The antibody Fv studied here covers a patch of loops and helices on a TIGR01244 family phosphatase from Halomonadaceae. This surface offers several arginines, scattered acidic side chains and a nonpolar stretch of prolines and leucines. All structures and outcomes below are computed predictions, and none has been tested experimentally.

Target sequence: MTIQQVEDGVGLSGAMTAEDLENAQQQGFQALICNRRPAESADHDEQALAQKAQSLGLSWTCIPVATGEYSDADVAAFHEALETLPRPLLIFCRSGRRSIHLWALARIRHDGEQPETVLERMRALGHDPETLRPLLEPAGGSPDPE

Starting design: VH: QVQLLESGAELARPGASVKLSCKASGYTFTSRAMQWVRQRPGQGLEWIGAIWIRYGTTRYSQKFKGKATLTADTSSSTASMQLSSLASEDSAVYYCARGAGDLDYWGQGTSVTVSS VL: DIQMTQSPSSLSASLGGKVTITCKANQDIDNDLAWYQHKPGKGPRLLIYYASSLQSGISSRFSGSGSGRDYSFSISNLEPEDAATYYCLQYFNFILTFGGGTKLEIK

Computed backbone of the complex, before any changes:
């Protein structure tokens, strides 16, 4: 299991096993945000992982999404989790891509961070910013009056 | 239930344009991307392009840049594709499909026939 | 830019048997791969997404595997209704590429 630091107090991982949850707890993580869908993979048993997280005293939140399909409600829920879950927290999906997308959208839409700053963070973590650009408001001149 | 209902068959002359529509129901239209795919007679599926409904941003297959134009009307929950400068090789069945990658719901297909 | 090579282009198999279809990408696509069943007169049906995830409502007779550039799709315990054309689709970076398709005939 490889954990990348997205920001202070927020780590990013790919697919997690019960052993990975133990390792995360031992590293001091206090919460997880799972972005994988139910039945997404035979290796992913969300209910078992949630029960394991509870047994370790870890907060567990699941915001299941498909790649590139992030509703306003999904982004808002992700942002609320970033605001309210104990830190350090770990966000994850299968490869980390969906989790880093939701993080980016939450920071841009709800915290007003500049898109280029957030896209550069994604790139530094090895995630192609072009996978997010269709989901961002197009860059351009000032809005029309009205 | 999620449903994508495509417009009816089109018969067009070479050089004309047609506009195909795909009316979505059973989900929040702006929460999902929409894809367009075609199948020419005797050939496999070809990706045309995608539209992310929320902002109207689009991506196109290189082959279809300048040929296809994707739009969406959120008030009617309808995605549309305009095909311009039609040629005989554009005769095909055209599908809309929901999603940004794993396309989980598809329309029934619209037949476009280009003949002189 | 991403090219998908699907093999074989056609095959025949017996009821109750098993078939395997492969797709190979010209680069790593990070499991952004789906498998579709397409029958004449209908829209394609999603069977497998994310290389190995079974779509809701799809029989567990369908399975997918692979990673990186090399992906496989299998149908076990073949039924007459499985006669169709099957396609892989890669969607890495939201530029989509279909494989060439595999026409499956049930004898």
């Amino acid at each position: 299991m490889t954990i990348q630091q997205v920001e202070d107090g927020v780590g990013l991982s790919g697919a997690m096993t019960a052993e990975d949850l133990e390792n995360a707890q031992q590293q001091g993580f206090q919460a997880l945000i799972c972005n994988r869908r139910p039945a997404e993979s035979a290796d992913h048993d969300e209910q078992a992982l949630a029960q394991k997280a509870q047994s370790l005293g870890l907060s567990w939140t699941c915001i299941p999404v498909a790649t590139g399909e992030y509703s306003d409600a999904d982004v808002a829920a992700f942002h609320e989790a970033l605001e309210t879950l104990p830190r350090p927290l770990l966000i994850f999906c299968r490869s980390g891509r969906r989790s880093i997308h939701l993080w980016a959208l939450a920071r841009i839409r709800h915290d007003g961070e500049q898109p280029e700053t957030v896209l550069e963070r994604m790139r530094a973590l090895g995630h192609d910013p072009e996978t997010l650009r269709p989901l961002l408001e197009p860059a351009g001149g000032s809005p029309d009056p009205e | 239930q999620v449903q994508l209902l495509e417009s009816g068959a089109e018969l067009a002359r070479p050089g004309a344009s047609v506009k195909l529509s795909c009316k979505a129901s059973g989900y929040t239209f702006t929460s999902r991307a929409m894809q367009w795919v075609r199948q020419r007679p005797g050939q496999g599926l070809e990706w045309i392009g995608a539209i992310w409904i929320r902002y109207g941003t689009t991506r196109y297959s290189q082959k279809f840049k300048g040929k296809a134009t994707l739009t969406a009307d959120t008030s009617s929950s309808t995605a549309s594709m305009q095909l311009s400068s039609l040629a005989s090789e554009d005769s095909a069945v055209y599908y809309c499909a929901r999603g940004a990658g794993d396309l989980d719901y598809w329309g029934q297909g619209t037949s476009v026939t280009v003949s002189s | 830019d991403i090219q998908m090579t699907q093999s074989p282009s056609s095959l025949s198999a017996s009821l109750g048997g098993k078939v395997t279809i492969t797709c190979k990408a010209n680069q790593d696509i990070d499991n952004d791969l789906a498998w579709y069943q397409h029958k004449p007169g209908k829209g394609p049906r999603l069977l497998i997404y994310y290389a190995s995830s079974l779509q809701s409502g799809i029989s567990s007779r369908f399975s997918g595997s692979g990673s990186g550039r090399d992906y496989s799709f299998s149908i076990s315990n073949l039924e007459p209704e499985d006669a169709a054309t099957y396609y892989c689709l890669q969607y890495f970076n939201f530029i989509l590429t279909f494989g060439g398709g595999t026409k499956l005939e049930i004898k």

Binder residues carry H: for the heavy chain or L: for the light, and target residues have no prefix. Numbering is sequential along each chain. Each variant is made from the current lead, initially the starting design.

## Variant 1

H:D102E + L:D32E lengthens two acidic side chains. H:Asp102 in CDR-H3 forms a salt bridge with Arg37, and L:Asp32 in CDR-L1 forms one with Arg97.

The variant comes out far ahead in the prediction and becomes the current lead. Both bridges persist, while H:Glu102 adds a hydrogen bond to Thr67 and L:Glu32 a bridge to Arg94. The longer acids may meet the arginines more comfortably, though neither substitution can be credited alone.

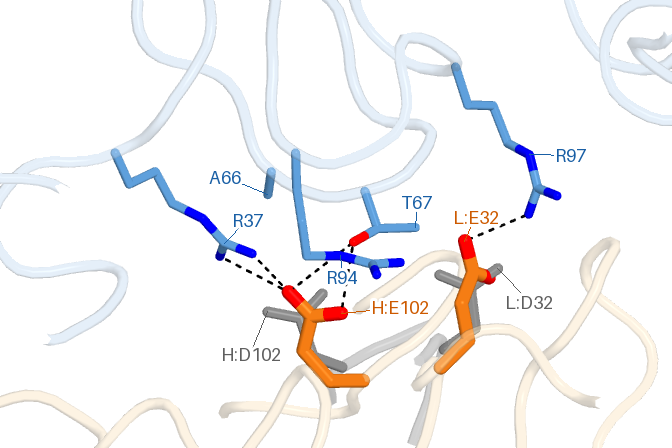
H:D102E + L:D32E near Arg37, Thr67, Arg94 and Arg97, with old side chains gray, new ones orange and target residues blue. Each close-up shows one of several predicted models, with close polar atoms joined by dashes; the text follows the consensus of the predictions, so the two can differ.

## Variant 2

H:T57L replaces a CDR-H2 threonine that rests against Pro134 and hydrogen-bonds to its backbone.

The prediction puts this variant far behind. Leucine touches Pro134 and Glu137 but makes no hydrogen bond, and H:Trp52 loses contact with Pro134. The site probably suits a small side chain bearing a hydroxyl.

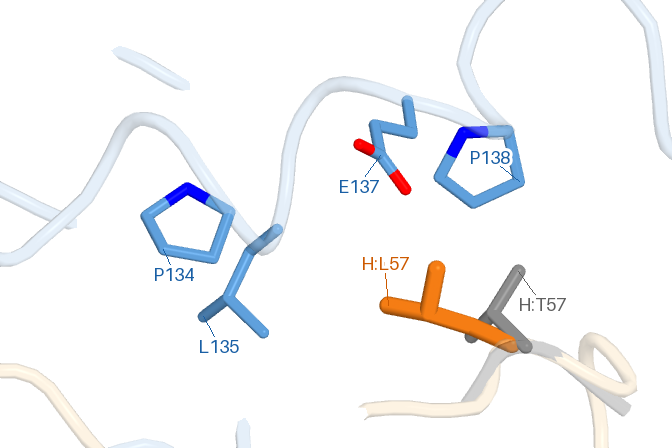
H:T57L near Pro134 and Glu137, with the old binder laid onto the new pose.

## Variant 3

H:G99I + H:G101Y adds side chains to two CDR-H3 glycines that graze Glu69 and Thr67, respectively.

The pair comes out far behind, with no reliable placement on the target. Added bulk may crowd the interface, or the loop may need glycine's backbone freedom.

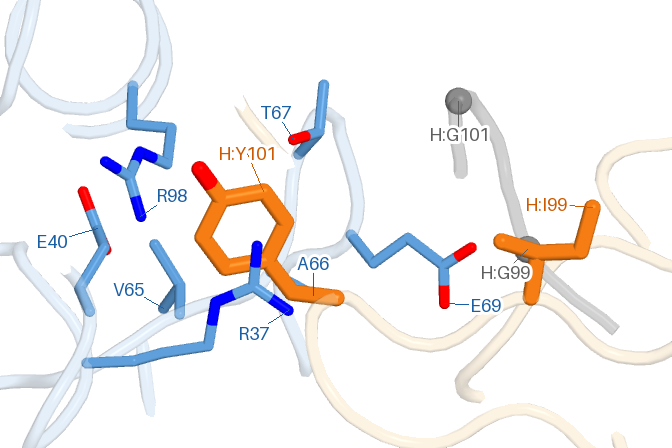
H:G99I + H:G101Y laid onto the earlier design's pose, near Thr67 and Glu69.

## Variant 4

H:G99Q + L:F94V changes the glycine beside Glu69 and a CDR-L3 phenylalanine lying against Gly68, His101 and Thr131.

In the prediction, it falls far behind. Glutamine still only brushes Glu69, while valine keeps Thr131 and gains Pro134 but gives up Gly68 and His101. Valine may be too small to replace the ring, although glutamine could also strain CDR-H3.

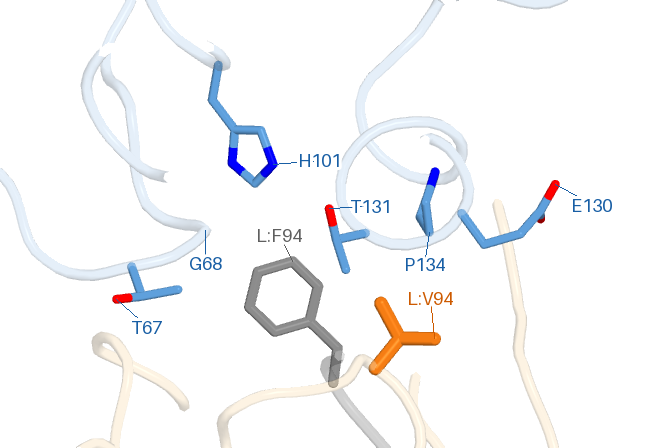
L:F94V among Gly68, His101, Thr131 and Pro134.

## Variant 5

H:Y55R + L:D30N alters a CDR-H2 tyrosine covering Leu135, Leu136 and Glu137, and a CDR-L1 aspartate that holds Arg94 by a salt bridge and a backbone hydrogen bond.

This variant comes out far behind, and its position is too uncertain to assign contacts. Losing aromatic packing, neutralizing an acid beside an arginine, or both could be responsible.

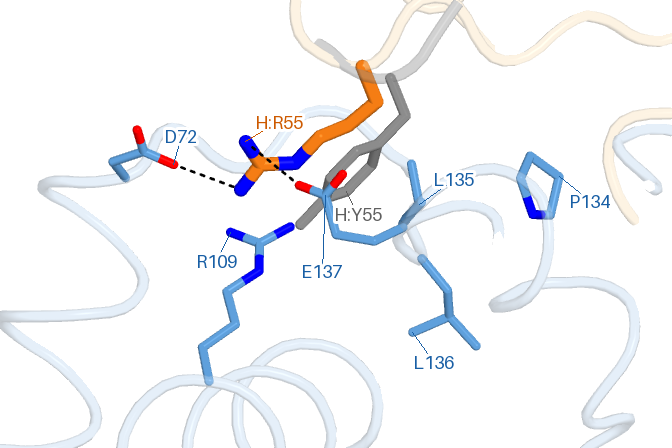
H:Y55R near Arg109, Leu135, Leu136 and Glu137.

## Variant 6

H:R32K + H:E102Y changes two charged residues. H:Arg32 in CDR-H1 lies against Glu69 and pairs with its charge, while H:Glu102 engages Arg37 and Thr67.

The result is far behind the current lead, and no dependable binding arrangement emerges. Tyrosine cannot form the Arg37 bridge, and lysine lacks arginine's broad, flat tip, so either substitution may contribute.

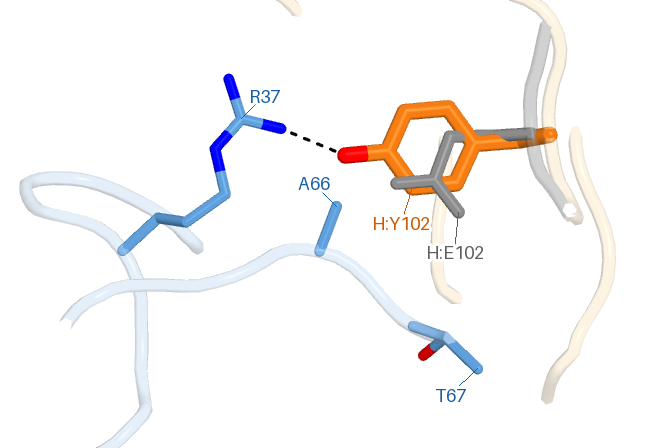
H:E102Y beside Arg37, Ala66 and Thr67.

## Variant 7

L:E32D + L:Y50D shortens the acid bridging Arg94 and Arg97 and replaces a CDR-L2 tyrosine. That tyrosine contacts Glu40, Arg94 and Arg98 and hydrogen-bonds to Thr67 and Arg98.

The variant comes out behind in the prediction. L:Asp32 keeps both bridges, so glutamate's length is not essential for them. L:Asp50 loses the tyrosine's contacts and puts negative charge near Glu40, making it the likelier cause.

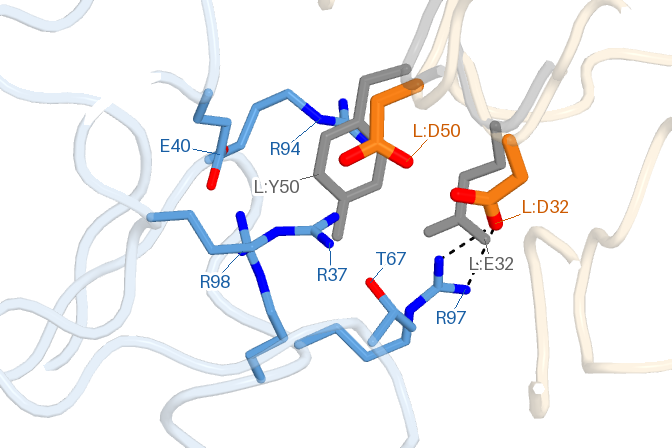
L:E32D + L:Y50D near Glu40, Arg94, Arg97 and Arg98.

## Variant 8

L:Y49F removes the hydroxyl from a framework tyrosine that leans on Arg37 and Glu40.

The prediction is about level, and the current lead stays. Phenylalanine keeps both contacts, suggesting that the ring matters more than the hydroxyl.

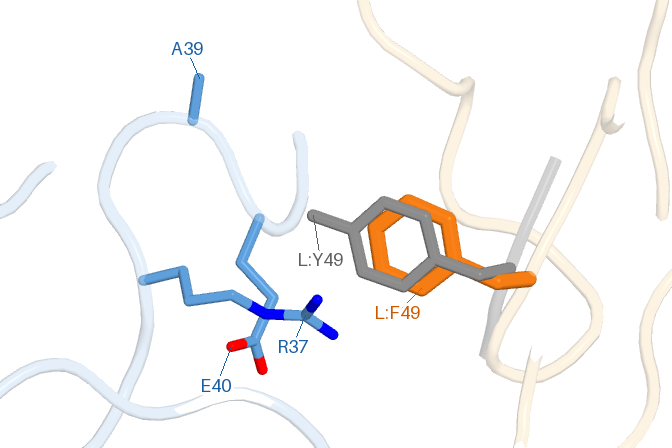
L:Y49F beside Arg37, Ala39 and Glu40.

## Variant 9

H:E102Q + L:D30N turns two acids into amides. They form salt bridges with Arg37 and Arg94, respectively.

This pair lands far behind, without a trustworthy model of the complex. Because the shapes change little, lost negative charge is the likely reason, though the two positions cannot be separated.

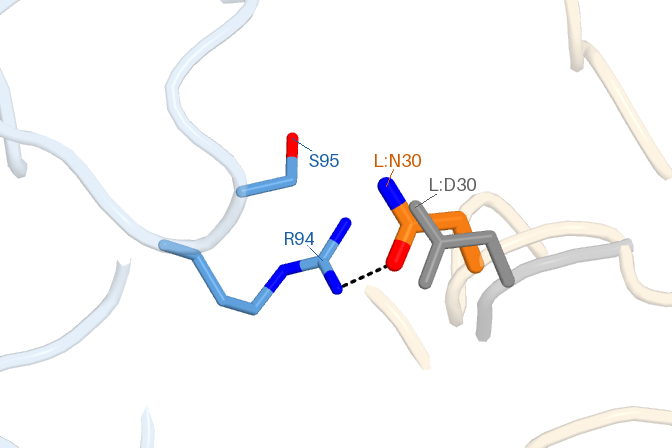
L:D30N near Arg94 and Ser95.

## Variant 10

H:R59T + L:Y49Q replaces a CDR-H2 arginine that touches Pro134 and hydrogen-bonds to the Glu130 backbone, along with the ring against Arg37 and Glu40.

It comes out far behind in the prediction, and the binder shifts. H:Thr59 makes no lasting contact, while L:Gln49 trades packing for a hydrogen bond to the Glu40 backbone. That bond apparently cannot offset the lost reach and ring surface.

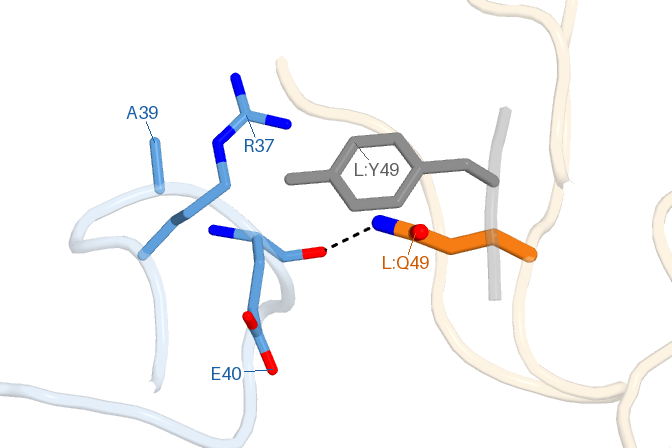
L:Y49Q beside Arg37, Ala39 and Glu40.

## Variant 11

H:G56R + L:F92W changes a CDR-H2 glycine with no consistent target contact and a CDR-L3 phenylalanine that only skims Arg97.

Coming out ahead in the prediction, this variant becomes the current lead. L:Trp92 makes a backbone hydrogen bond to Arg97, while H:Arg56 finds no stable partner. L:Asp30 loses its Arg94 bridge, and L:Asn93 its hydrogen bond to Arg97. The larger ring may settle CDR-L3 against the target, but an indirect effect of the new arginine remains possible.

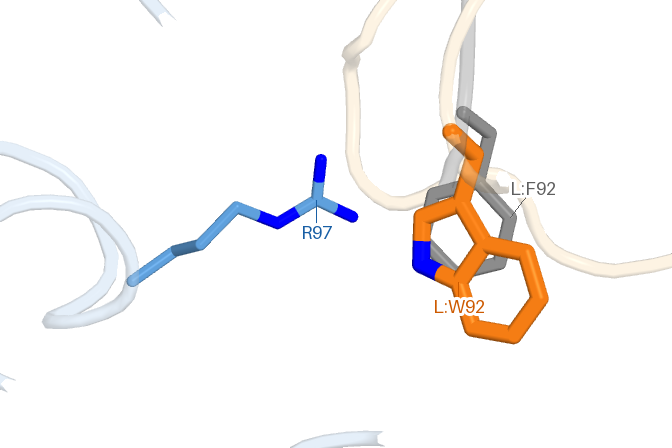
L:F92W beside Arg97.

## Variant 12

H:R32Y + L:Y49G replaces the arginine paired with Glu69 and removes the ring resting on Glu40.

The prediction leaves this variant far behind. H:Tyr32 touches Glu69 without a salt bridge, and L:Gly49 loses contact. The binder moves, and L:Glu32 loses its Arg94 bridge. The two original residues may help hold the binder's orientation.

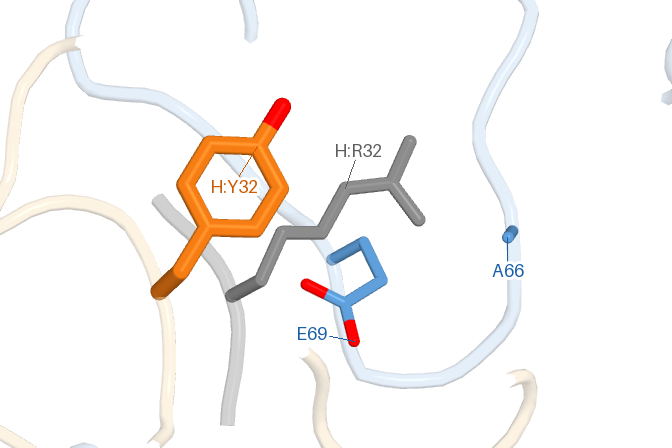
H:R32Y near Ala66 and Glu69.

## Variant 13

L:N93T changes a CDR-L3 asparagine that has no persistent target contact in the current lead.

It comes out ahead in the prediction and is carried forward. Threonine has no such contact either, so its own interactions do not explain the gain. Neighboring L:Trp92 now lies against Arg97, hinting at a better loop shape, although H:Glu102 loses its hydrogen bond to Thr67.

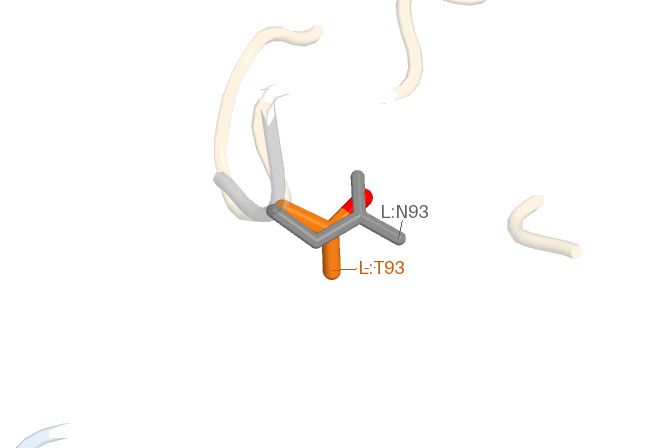
L:N93T, with no target residue close enough to be drawn.

## Variant 14

H:T57S + L:Y91W trims the threonine at Pro134 and enlarges a CDR-L3 tyrosine that sits against Thr67.

The variant comes out far behind the current lead. Serine preserves both the packing and the hydrogen bond at Pro134, whereas L:Trp91 leaves Thr67 and only grazes Arg97. L:Tyr50 also loses its hydrogen bond to Arg98. The bulkier ring is the likelier cause, though it is not tested alone.

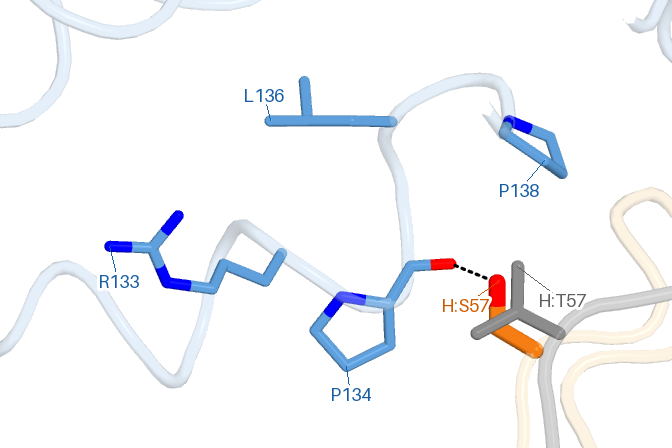
H:T57S near Arg133, Pro134, Leu136 and Pro138.

## What the target wants

The best design overall is variant 13, which carries H:G56R + H:D102E + L:D32E + L:F92W + L:N93T. It comes out far ahead of the start, with a confidently predicted interface.

Final design: VH: QVQLLESGAELARPGASVKLSCKASGYTFTSRAMQWVRQRPGQGLEWIGAIWIRYRTTRYSQKFKGKATLTADTSSSTASMQLSSLASEDSAVYYCARGAGELDYWGQGTSVTVSS VL: DIQMTQSPSSLSASLGGKVTITCKANQDIDNELAWYQHKPGKGPRLLIYYASSLQSGISSRFSGSGSGRDYSFSISNLEPEDAATYYCLQYWTFILTFGGGTKLEIK

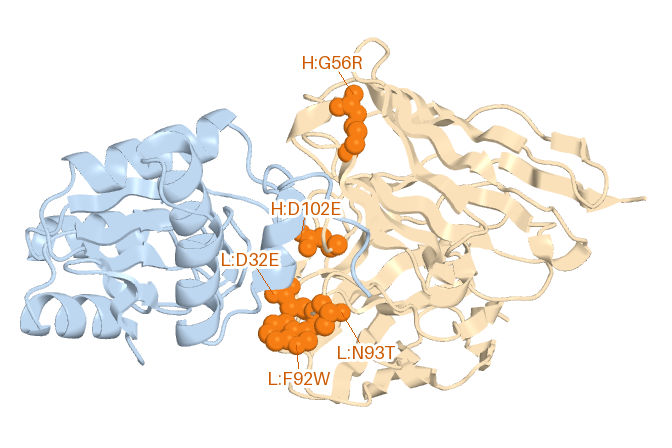
The final complex, with the target pale blue, the binder pale orange and side chains that differ from the start as orange spheres.

The predictions favor complementary charges. H:Glu102 faces Arg37, and L:Glu32 faces Arg94 and Arg97, with L:Asp30 nearby. The target's Glu69 and Asp72 pair with H:Arg32 and H:Arg54, though the latter is never varied.

They also favor aromatic packing: H:Tyr55 along Leu135 to Pro138, tyrosine or phenylalanine at L:49 by Arg37, L:Tyr50 by Glu40 and Arg98, L:Tyr91 on Thr67, L:Trp92 on Arg97, and L:Phe94 by Gly68 and His101. Smaller residues suit other sites, with a hydroxyl at H:57 for the Pro134 backbone, glycines at H:99 and H:101, and threonine at L:93.

The predictions argue against neutralizing the acids, placing negative charge beside Glu40, filling the CDR-H3 glycine positions, shortening H:Arg59, removing interface rings or enlarging L:Tyr91. Most of these cautions come from paired substitutions, so they are less certain for any single position.